# A nanobody against a Streptomyces winged helix-turn-helix protein

## The starting interface

The starting design was a 118-residue nanobody (VHH) that rested all three of its CDR loops against a winged helix-turn-helix protein from an unclassified Streptomyces. Residues are numbered sequentially along each chain, not by an antibody scheme.

Target sequence: MQAQMAQRMQDKREVWCLYVCIIPGRVAEWPEHYWPASHRGIPTIGQRGRVLKKLGYRRTLGAEPWDWQETEGRGGRVKLFASTEVIADA

Starting nanobody: QVQLQESGGGLVQPGGSLRLSCIASGRTFRIFFMGWFRQVPGKERTFVSGISFSSGSTYYVNSVKGRFTISRDRAKNTVYLQMNSLKPEDTAVYYCAALDFADREYYWGQGTQVTVSS

The two are predicted to dock like this:
């Protein structure tokens, strides 16, 4: 099972969102957390871990560091996204 | 920006087999999941099977476990659904679906008809 973290538009501002990809679920039903628009910088590994725990998940034992990927956003801008492997917290 | 093309549907007798294929094209480097949904007239699309491109993990709805097998060909950006021991209740339009990391939305193919009938 994978968790992802990316910026999303909320109230005309980009904010960080962390979500758990529940396959085969509806995307609208995926557990998610938004950082406030006032949050500065990229959420730290510790901050992501606390959010995952609040959502009922943890990173798998032996998981690699969060895997960052890049893509082309609007207007040719680089957008960064992160992912990690997770399991339900027992 | 991802395009999906299904093939392999058709008419078979109960107990028969079909193999569906789905080829992804366009900006495919961001796909992290591909799979199959099916739809009968008047009802919503329902999940059948899928495969994660990041982990290789496979997913099946309970009604097809042991009968259907999903696989992928990494070099061709293609997924296959081998459907064995087909039953009349498997009759549906089968849609290929893909999830793109950036959009958090399914991309859909046009669908391929599978009919299981005596």
């Amino acid at each position: 099972m994978q968790a992802q973290m990316a910026q999303r538009m909320q109230d005309k501002r980009e904010v960080w969102c962390l979500y758990v990809c529940i396959i085969p679920g509806r995307v609208a039903e995926w557990p998610e957390h938004y950082w406030p628009a006032s949050h500065r910088g990229i959420p730290t590994i510790g901050q992501r871990g606390r959010v995952l725990k609040k959502l009922g998940y943890r990173r798998t034992l032996g998981a690699e560091p969060w895997d960052w990927q890049e893509t082309e956003g609007r207007g040719g801008r680089v957008k960064l996204f992160a992912s990690t492997e997770v399991i339900a917290d027992a | 920006q991802v395009q999906l093309q299904e093939s392999g549907g058709g008419l078979v007798q109960p107990g028969g087999s079909l193999r569906l294929s789905c080829i992804a094209s366009g900006r495919t480097f961001r796909i992290f999941f591909m799979g199959w949904f099916r739809q009968v007239p008047g009802k919503e699309r329902t999940f059948v099977s899928g495969i994660s491109f990041s982990s290789g993990s496979t997913y099946y709805v309970n009604s097809v476990k042991g009968r259907f097998t999903i696989s992928r060909d990494r070099a061709k950006n293609t997924v296959y659904l081998q459907m064995n021991s087909l039953k009349p209740e498997d009759t549906a339009v089968y849609y290929c679906a893909a999830l793109d990391f950036a959009d958090r939305e399914y991309y859909w193919g046009q669908g391929t008809q599978v009919t299981v009938s005596s």

All structures and effects described here came from computation, and none was measured in an experiment.

Binder Phe33, Tyr59 and Leu99 gathered around Ile23 in a target loop, with framework Phe47 against the neighbouring Pro24. On the target's strands, binder Arg30, Phe101 and Ala102 met Phe81, while binder Phe32 lay against target Gln4 and Cys21. Binder Arg27, Glu44 and Arg104 formed salt bridges to target Glu72, Arg26 and Glu32, respectively.

## The CDR loops and the target's strands

In step 1, S54F/S55H left the prediction essentially unchanged. Binder Phe54 traded the serine's hydrogen bond to target Gln2 for contact with Gln2, Asp67, Gln69, Phe81 and Ser83, and binder His55 hydrogen-bonded to target Asp67. The broader contact brought no clear gain, and the starting design was retained.

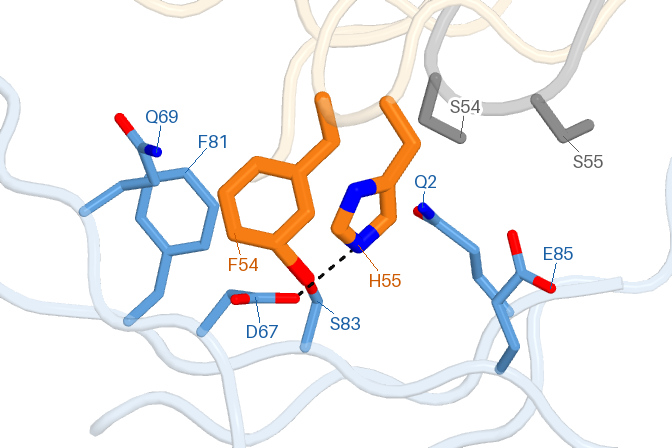
S54F/S55H near target Gln2, Asp67 and Phe81, with old side chains in gray, new ones in orange and target residues in blue. Dashes in these pictures mark polar contacts in a single prediction; some don't hold up in repeat predictions, and the text doesn't count them.

Step 2, F32L/S54R, came out behind in the prediction. The complex could not be modelled reliably, so the new contacts are unknown. Losing the binder's ring against target Gln4 and Cys21 may have mattered, as may replacing the serine bonded to target Gln2 with a long, charged arginine.

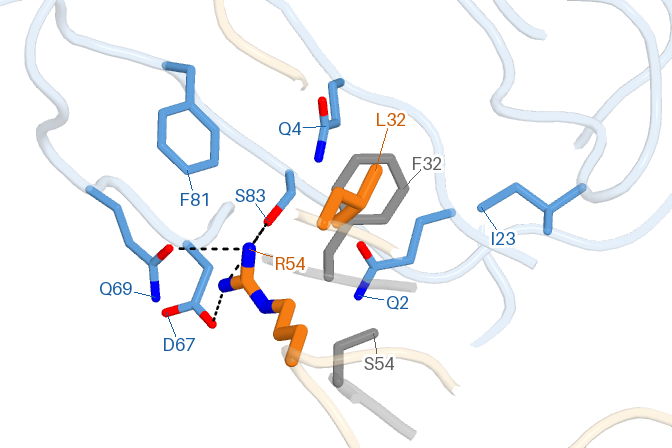
F32L/S54R with target Gln2, Gln4, Ile23 and Phe81.

F101P alone, in step 3, gave a poorer predicted binder. It removed the CDR3 ring that had touched target Gln4 and Phe81, and no dependable binding mode emerged. Proline is smaller and restricts the backbone, which this version of the binder apparently did not accommodate.

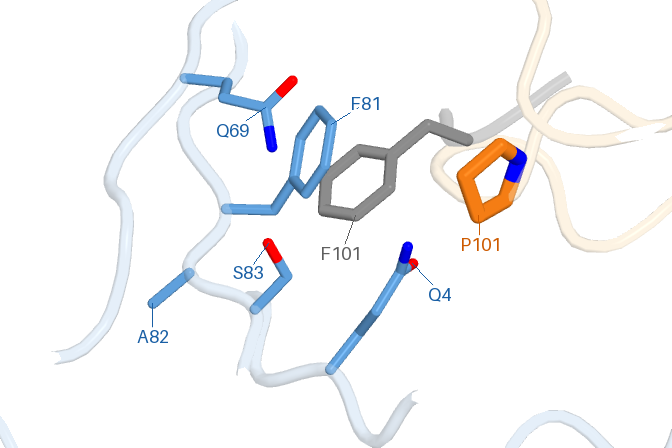
F101P with target Gln4, Gln69 and Phe81.

In step 4, R30H/F101P was superior by the score and became the best design so far. Binder His30 kept the arginine's contact with target Phe81, though not with Thr71. Binder Pro101 left target Phe81 to nestle among Gln4, Tyr19, Cys21 and Trp30, its backbone hydrogen-bonding to Arg8, and binder Asp100 gained a salt bridge to target Lys79. Proline's compact, nonpolar ring plausibly suited this partly aromatic site. Given step 3, its value seemed to depend on His30, which was never tested alone.

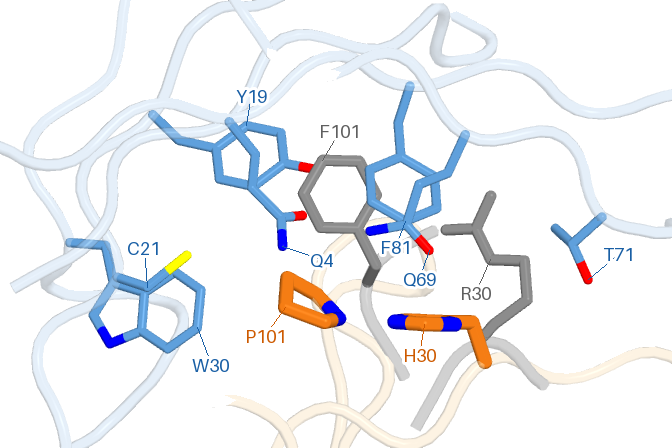
R30H/F101P with target Tyr19, Cys21, Trp30 and Phe81, the old binder laid onto the new pose.

## Around target Ile23 and Trp30

Step 5 introduced F32M/R104A, which was expected to reduce affinity greatly. Binder Phe32 had been touching target Gln2, Cys21 and Ile23. Binder Arg104, despite lying near the like-charged target Arg8, had reached Val27 and paired with Glu32. The variant's pose was uncertain, and losing either the ring or the salt bridge could have been responsible.

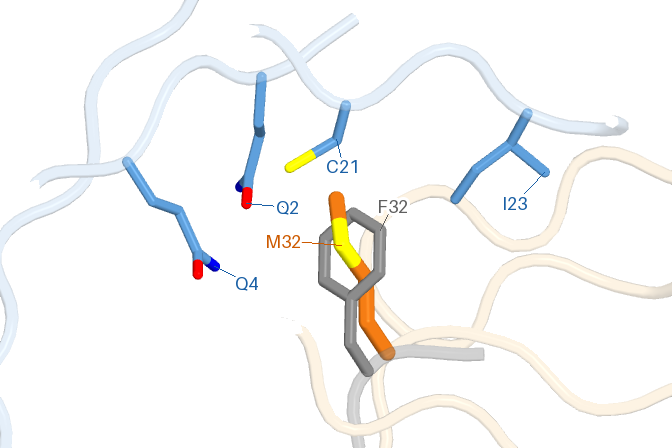
F32M with target Gln2, Cys21 and Ile23.

F32V/L99P, in step 6, also fell far behind in the prediction, with no trustworthy model of the complex. Valine was probably too short to span target Gln2, Cys21 and Ile23. Proline at binder position 99 may have bent CDR3 and withdrawn the leucine's contact with target Val27 and Trp30.

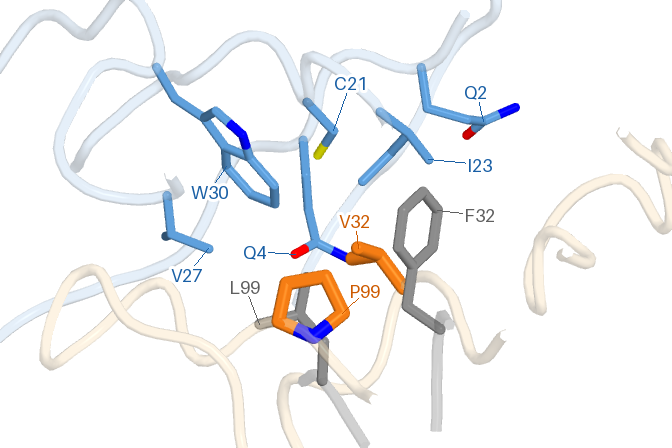
F32V/L99P with target Cys21, Ile23, Val27 and Trp30.

With R27P/S54N, step 7 produced a much poorer predicted binder that could not be placed with confidence. Binder Arg27 and Ser54 had by then only grazed target Glu72 and Gln2, so lost contacts do not explain the result. Proline may have disturbed the shape of CDR1.

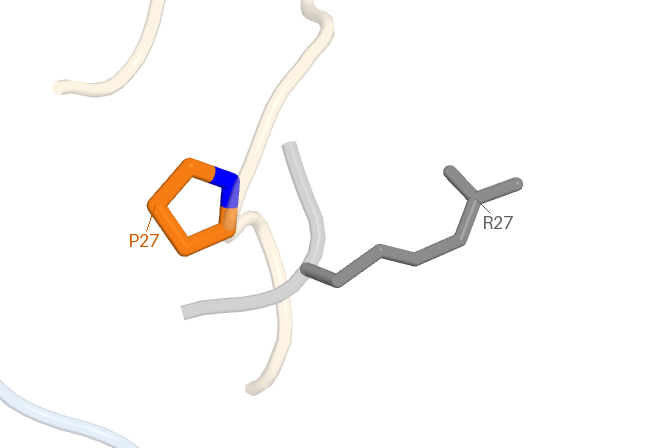
R27P, with no target residue close enough to be drawn.

Step 8, R27G/Y59D, was inferior by the score and yielded no reliable pose. Binder Arg27 had little contact to lose, whereas Tyr59 had covered target Ile23 and Pro24. A short, charged aspartate seemed an unlikely partner for those nonpolar residues, although glycine's flexibility could also have contributed.

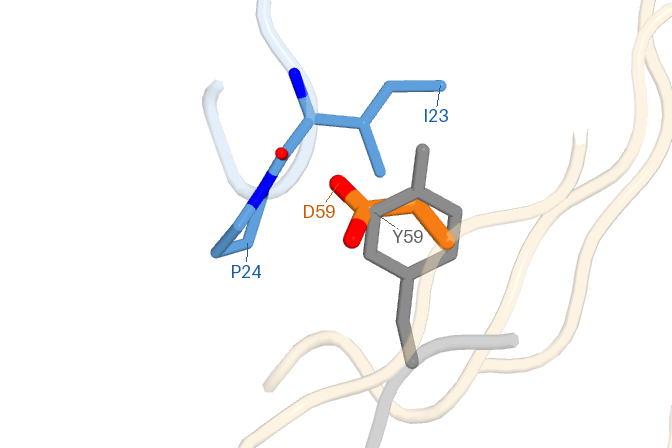
Y59D with target Ile23 and Pro24.

The substitutions of step 9, F33W/L99W, were expected to lower affinity sharply. Binder Phe33 had rested on target Ile23, and binder Leu99 on target Val27 and Trp30. The tryptophans may have crowded this region, but the model was too uncertain to show it.

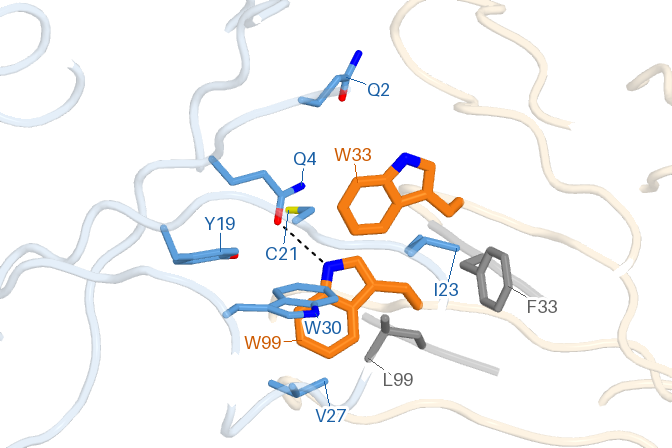
F33W/L99W with target Ile23, Val27 and Trp30.

In step 10, F32Y/A102S came out ahead in the prediction and was carried forward. Binder Tyr32 kept a ring against target Gln2 and Ile23 and added a hydrogen bond to the Gln2 backbone. Where alanine had touched target Lys79, binder Ser102 met Phe81 and made a backbone hydrogen bond to Gln4. The new bonds may have outweighed the loss of binder Asp100's salt bridge, though neither substitution can be credited alone.

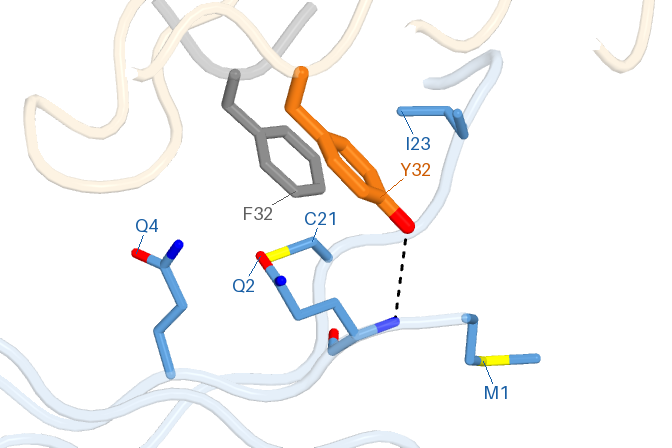
F32Y with target Gln2, Cys21 and Ile23.

Step 11, F33Y/Y106F, was markedly inferior by the score and left the binding mode unresolved. One substitution added a hydroxyl beside nonpolar target Ile23 and Pro24. The other removed the hydroxyl of binder Tyr106, a residue that had hydrogen-bonded to the backbone of target Gly25. Either small change could have upset the match between polar groups and their surroundings.

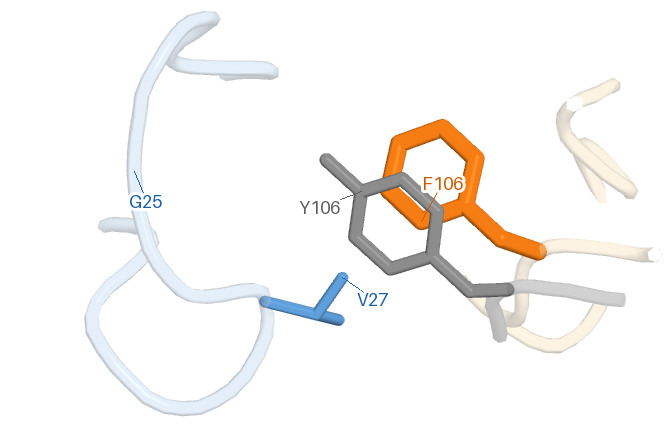
Y106F with target Gly25 and Val27.

## CDR1, CDR3 and their neighbours

Y32F/P101W made step 12 a far poorer predicted binder. Binder Phe32 lacked the hydrogen bond to target Gln2 and touched only Cys21. Binder Trp101 lay against target Phe81, away from the proline's site among Gln4, Cys21 and Trp30, where it was presumably too large to fit. Binder Ser102 also lost its backbone bond to target Gln4.

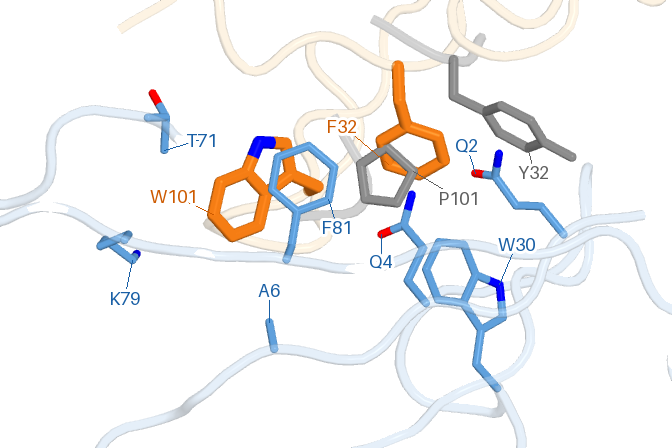
Y32F/P101W with target Gln2, Gln4, Trp30 and Phe81.

Step 13, F29S/D100I, was expected to enhance affinity and became the best design so far. Neither position touched the target consistently, before or after, although binder Arg104 gained contact with target Val27 and Trp30. Direct contacts do not account for the gain, which may have come through loop shape.

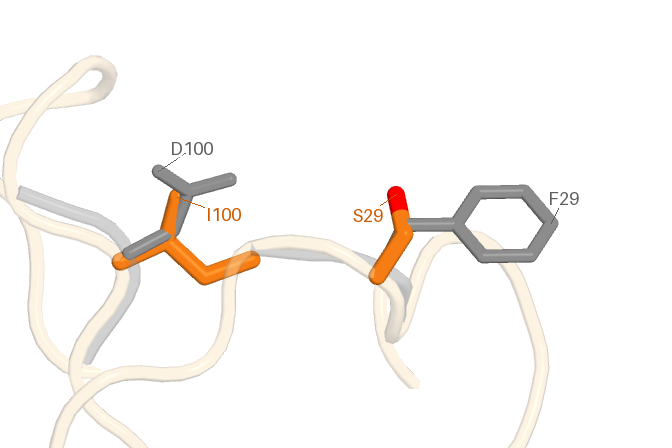
F29S/D100I, with no target residue close enough to be drawn.

In step 14, H30P/S52Y dropped far behind in the prediction, without a credible pose. Binder His30 had lain against target Thr71 and Phe81 while hydrogen-bonding to Gln69 and the Glu70 backbone, a polar role that proline's side chain cannot fill. Tyrosine also added bulk where binder Ser52 had just brushed target Ile23.

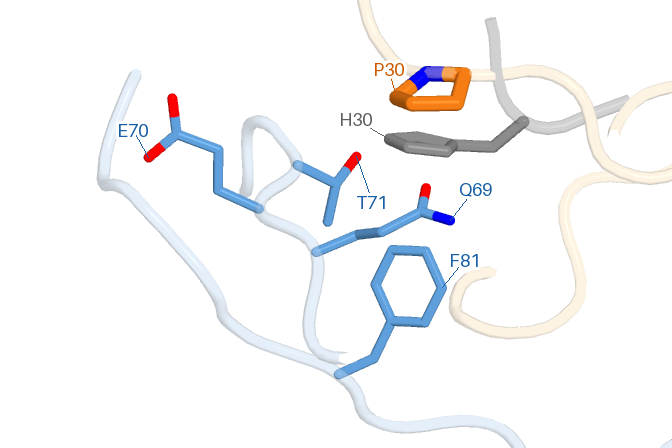
H30P with target Gln69, Glu70, Thr71 and Phe81.

Y59D/S102W, in step 15, was much inferior by the score. Binder Trp102 spread over target Ala6, Lys79 and Phe81 but lacked the serine's backbone bond to Gln4. Binder Asp59 gave up the tyrosine's hold on target Ile23 and Pro24. Y59D had also appeared in step 8, which made it a suspect without clearing the tryptophan.

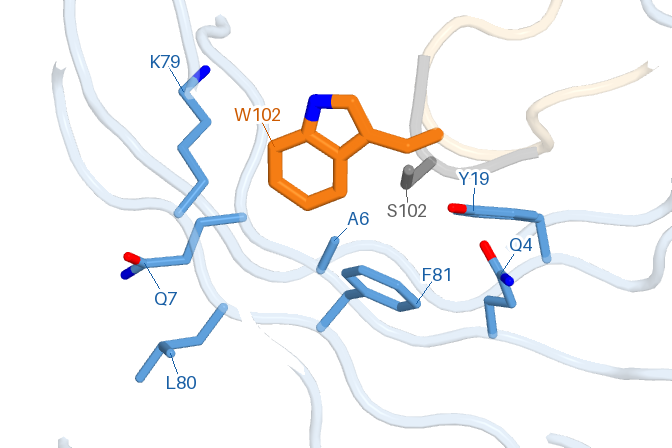
S102W with target Ala6, Lys79 and Phe81.

Step 16, S102Y alone, gave a better predicted binder and was kept. Serine had touched target Phe81 and bonded through its backbone to Gln4. Binder Tyr102 extended across target Ala6, Thr71, Lys79 and Phe81, with a backbone hydrogen bond to Arg8. Its ring probably covered strand surface that serine left exposed, outweighing binder Arg104's lost contacts with target Tyr19 and Trp30.

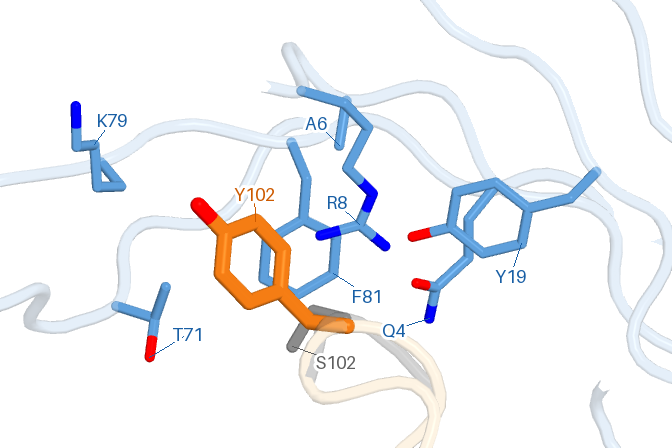
S102Y with target Ala6, Arg8, Thr71, Lys79 and Phe81.

In step 17, Y32W/Y59S was expected to reduce affinity substantially. Binder Trp32 still touched target Gln2 but lost the tyrosine's hydrogen bond and its contact with Cys21 and Ile23. Binder Ser59 left target Ile23 and scarcely reached Pro24. Both substitutions thus drew side chains away from the same isoleucine, and a new contact there from binder Leu99 evidently did not compensate.

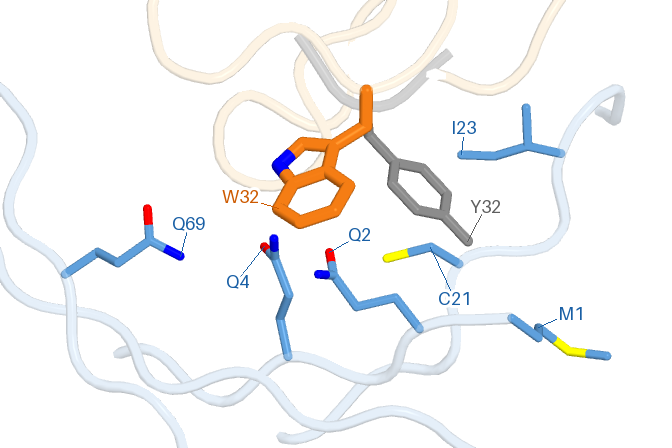
Y32W with target Gln2, Cys21 and Ile23.

Y59H/Y106H came out behind in the prediction at step 18. Binder His59 kept contact with target Pro24 but not Ile23. Binder His106 only skimmed target Gly25 and Val27, without the tyrosine's hydrogen bond. Histidine's smaller ring seemed to lack the reach for these sites.

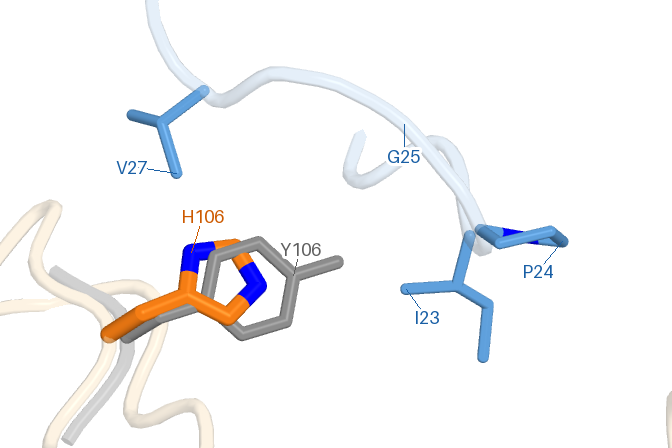
Y59H/Y106H is represented by Y106H, with target Gly25 and Val27.

Step 19, P101S, produced a far poorer predicted binder. Binder Ser101 hydrogen-bonded to target Gln4 and touched Phe81, but abandoned Cys21 and Trp30, while binder Tyr32 lost its hold on target Gln2. Because this substitution came alone, it suggested that proline's shape and rigidity helped position CDR1 as well as CDR3.

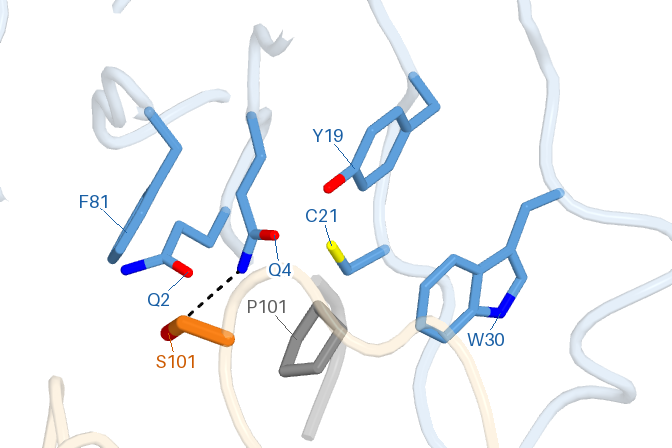
P101S with target Gln4, Cys21, Trp30 and Phe81.

## The resulting interface

The best design overall was that of step 16, carrying F29S/R30H/F32Y/D100I/F101P/A102Y relative to the start. It was a far better predicted binder than the starting nanobody, and its interface was modelled with confidence.

Final nanobody: QVQLQESGGGLVQPGGSLRLSCIASGRTSHIYFMGWFRQVPGKERTFVSGISFSSGSTYYVNSVKGRFTISRDRAKNTVYLQMNSLKPEDTAVYYCAALIPYDREYYWGQGTQVTVSS

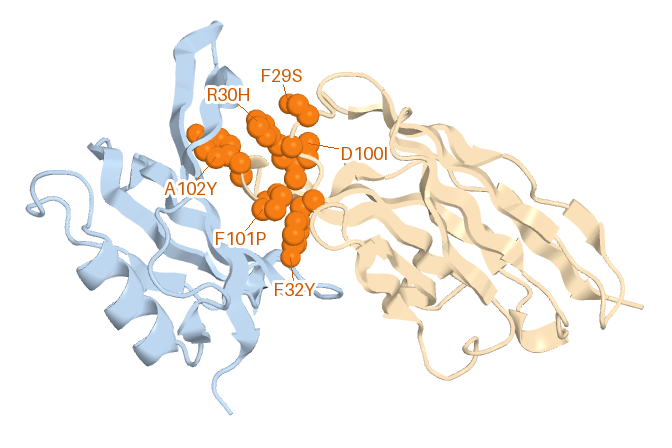
The whole final complex, with the target in pale blue, the binder in pale orange and side chains that differ from the start as orange spheres.

On the target's strands, the predictions favored rings that also made hydrogen bonds. Binder His30 lay against target Gln69, Thr71 and Phe81, and binder Tyr32 linked the backbone of target Gln2 to Cys21 and Ile23. Single substitutions gave the clearest evidence: tyrosine over serine at binder position 102, covering target Ala6, Thr71, Lys79 and Phe81, and proline over serine at position 101, beside target Cys21 and Trp30. That proline was favored only in designs that also had His30.

Around the target's loop, the predictions favored aromatic binder residues, with Phe33 and Tyr59 on target Ile23, Tyr59 and Phe47 on Pro24, and Tyr106 bonded to the Gly25 backbone. Binder Leu99 supplied a medium-sized nonpolar partner for target Trp30, and binder Arg104 a positive charge for target Glu32.

The predictions argued against small or charged residues at binder position 59, anything tried in place of tyrosine at 32, tryptophan at 33, 99 or 101, and proline at 27, 30 or 99. These warnings came from paired substitutions, so each remains an inference about the individual position.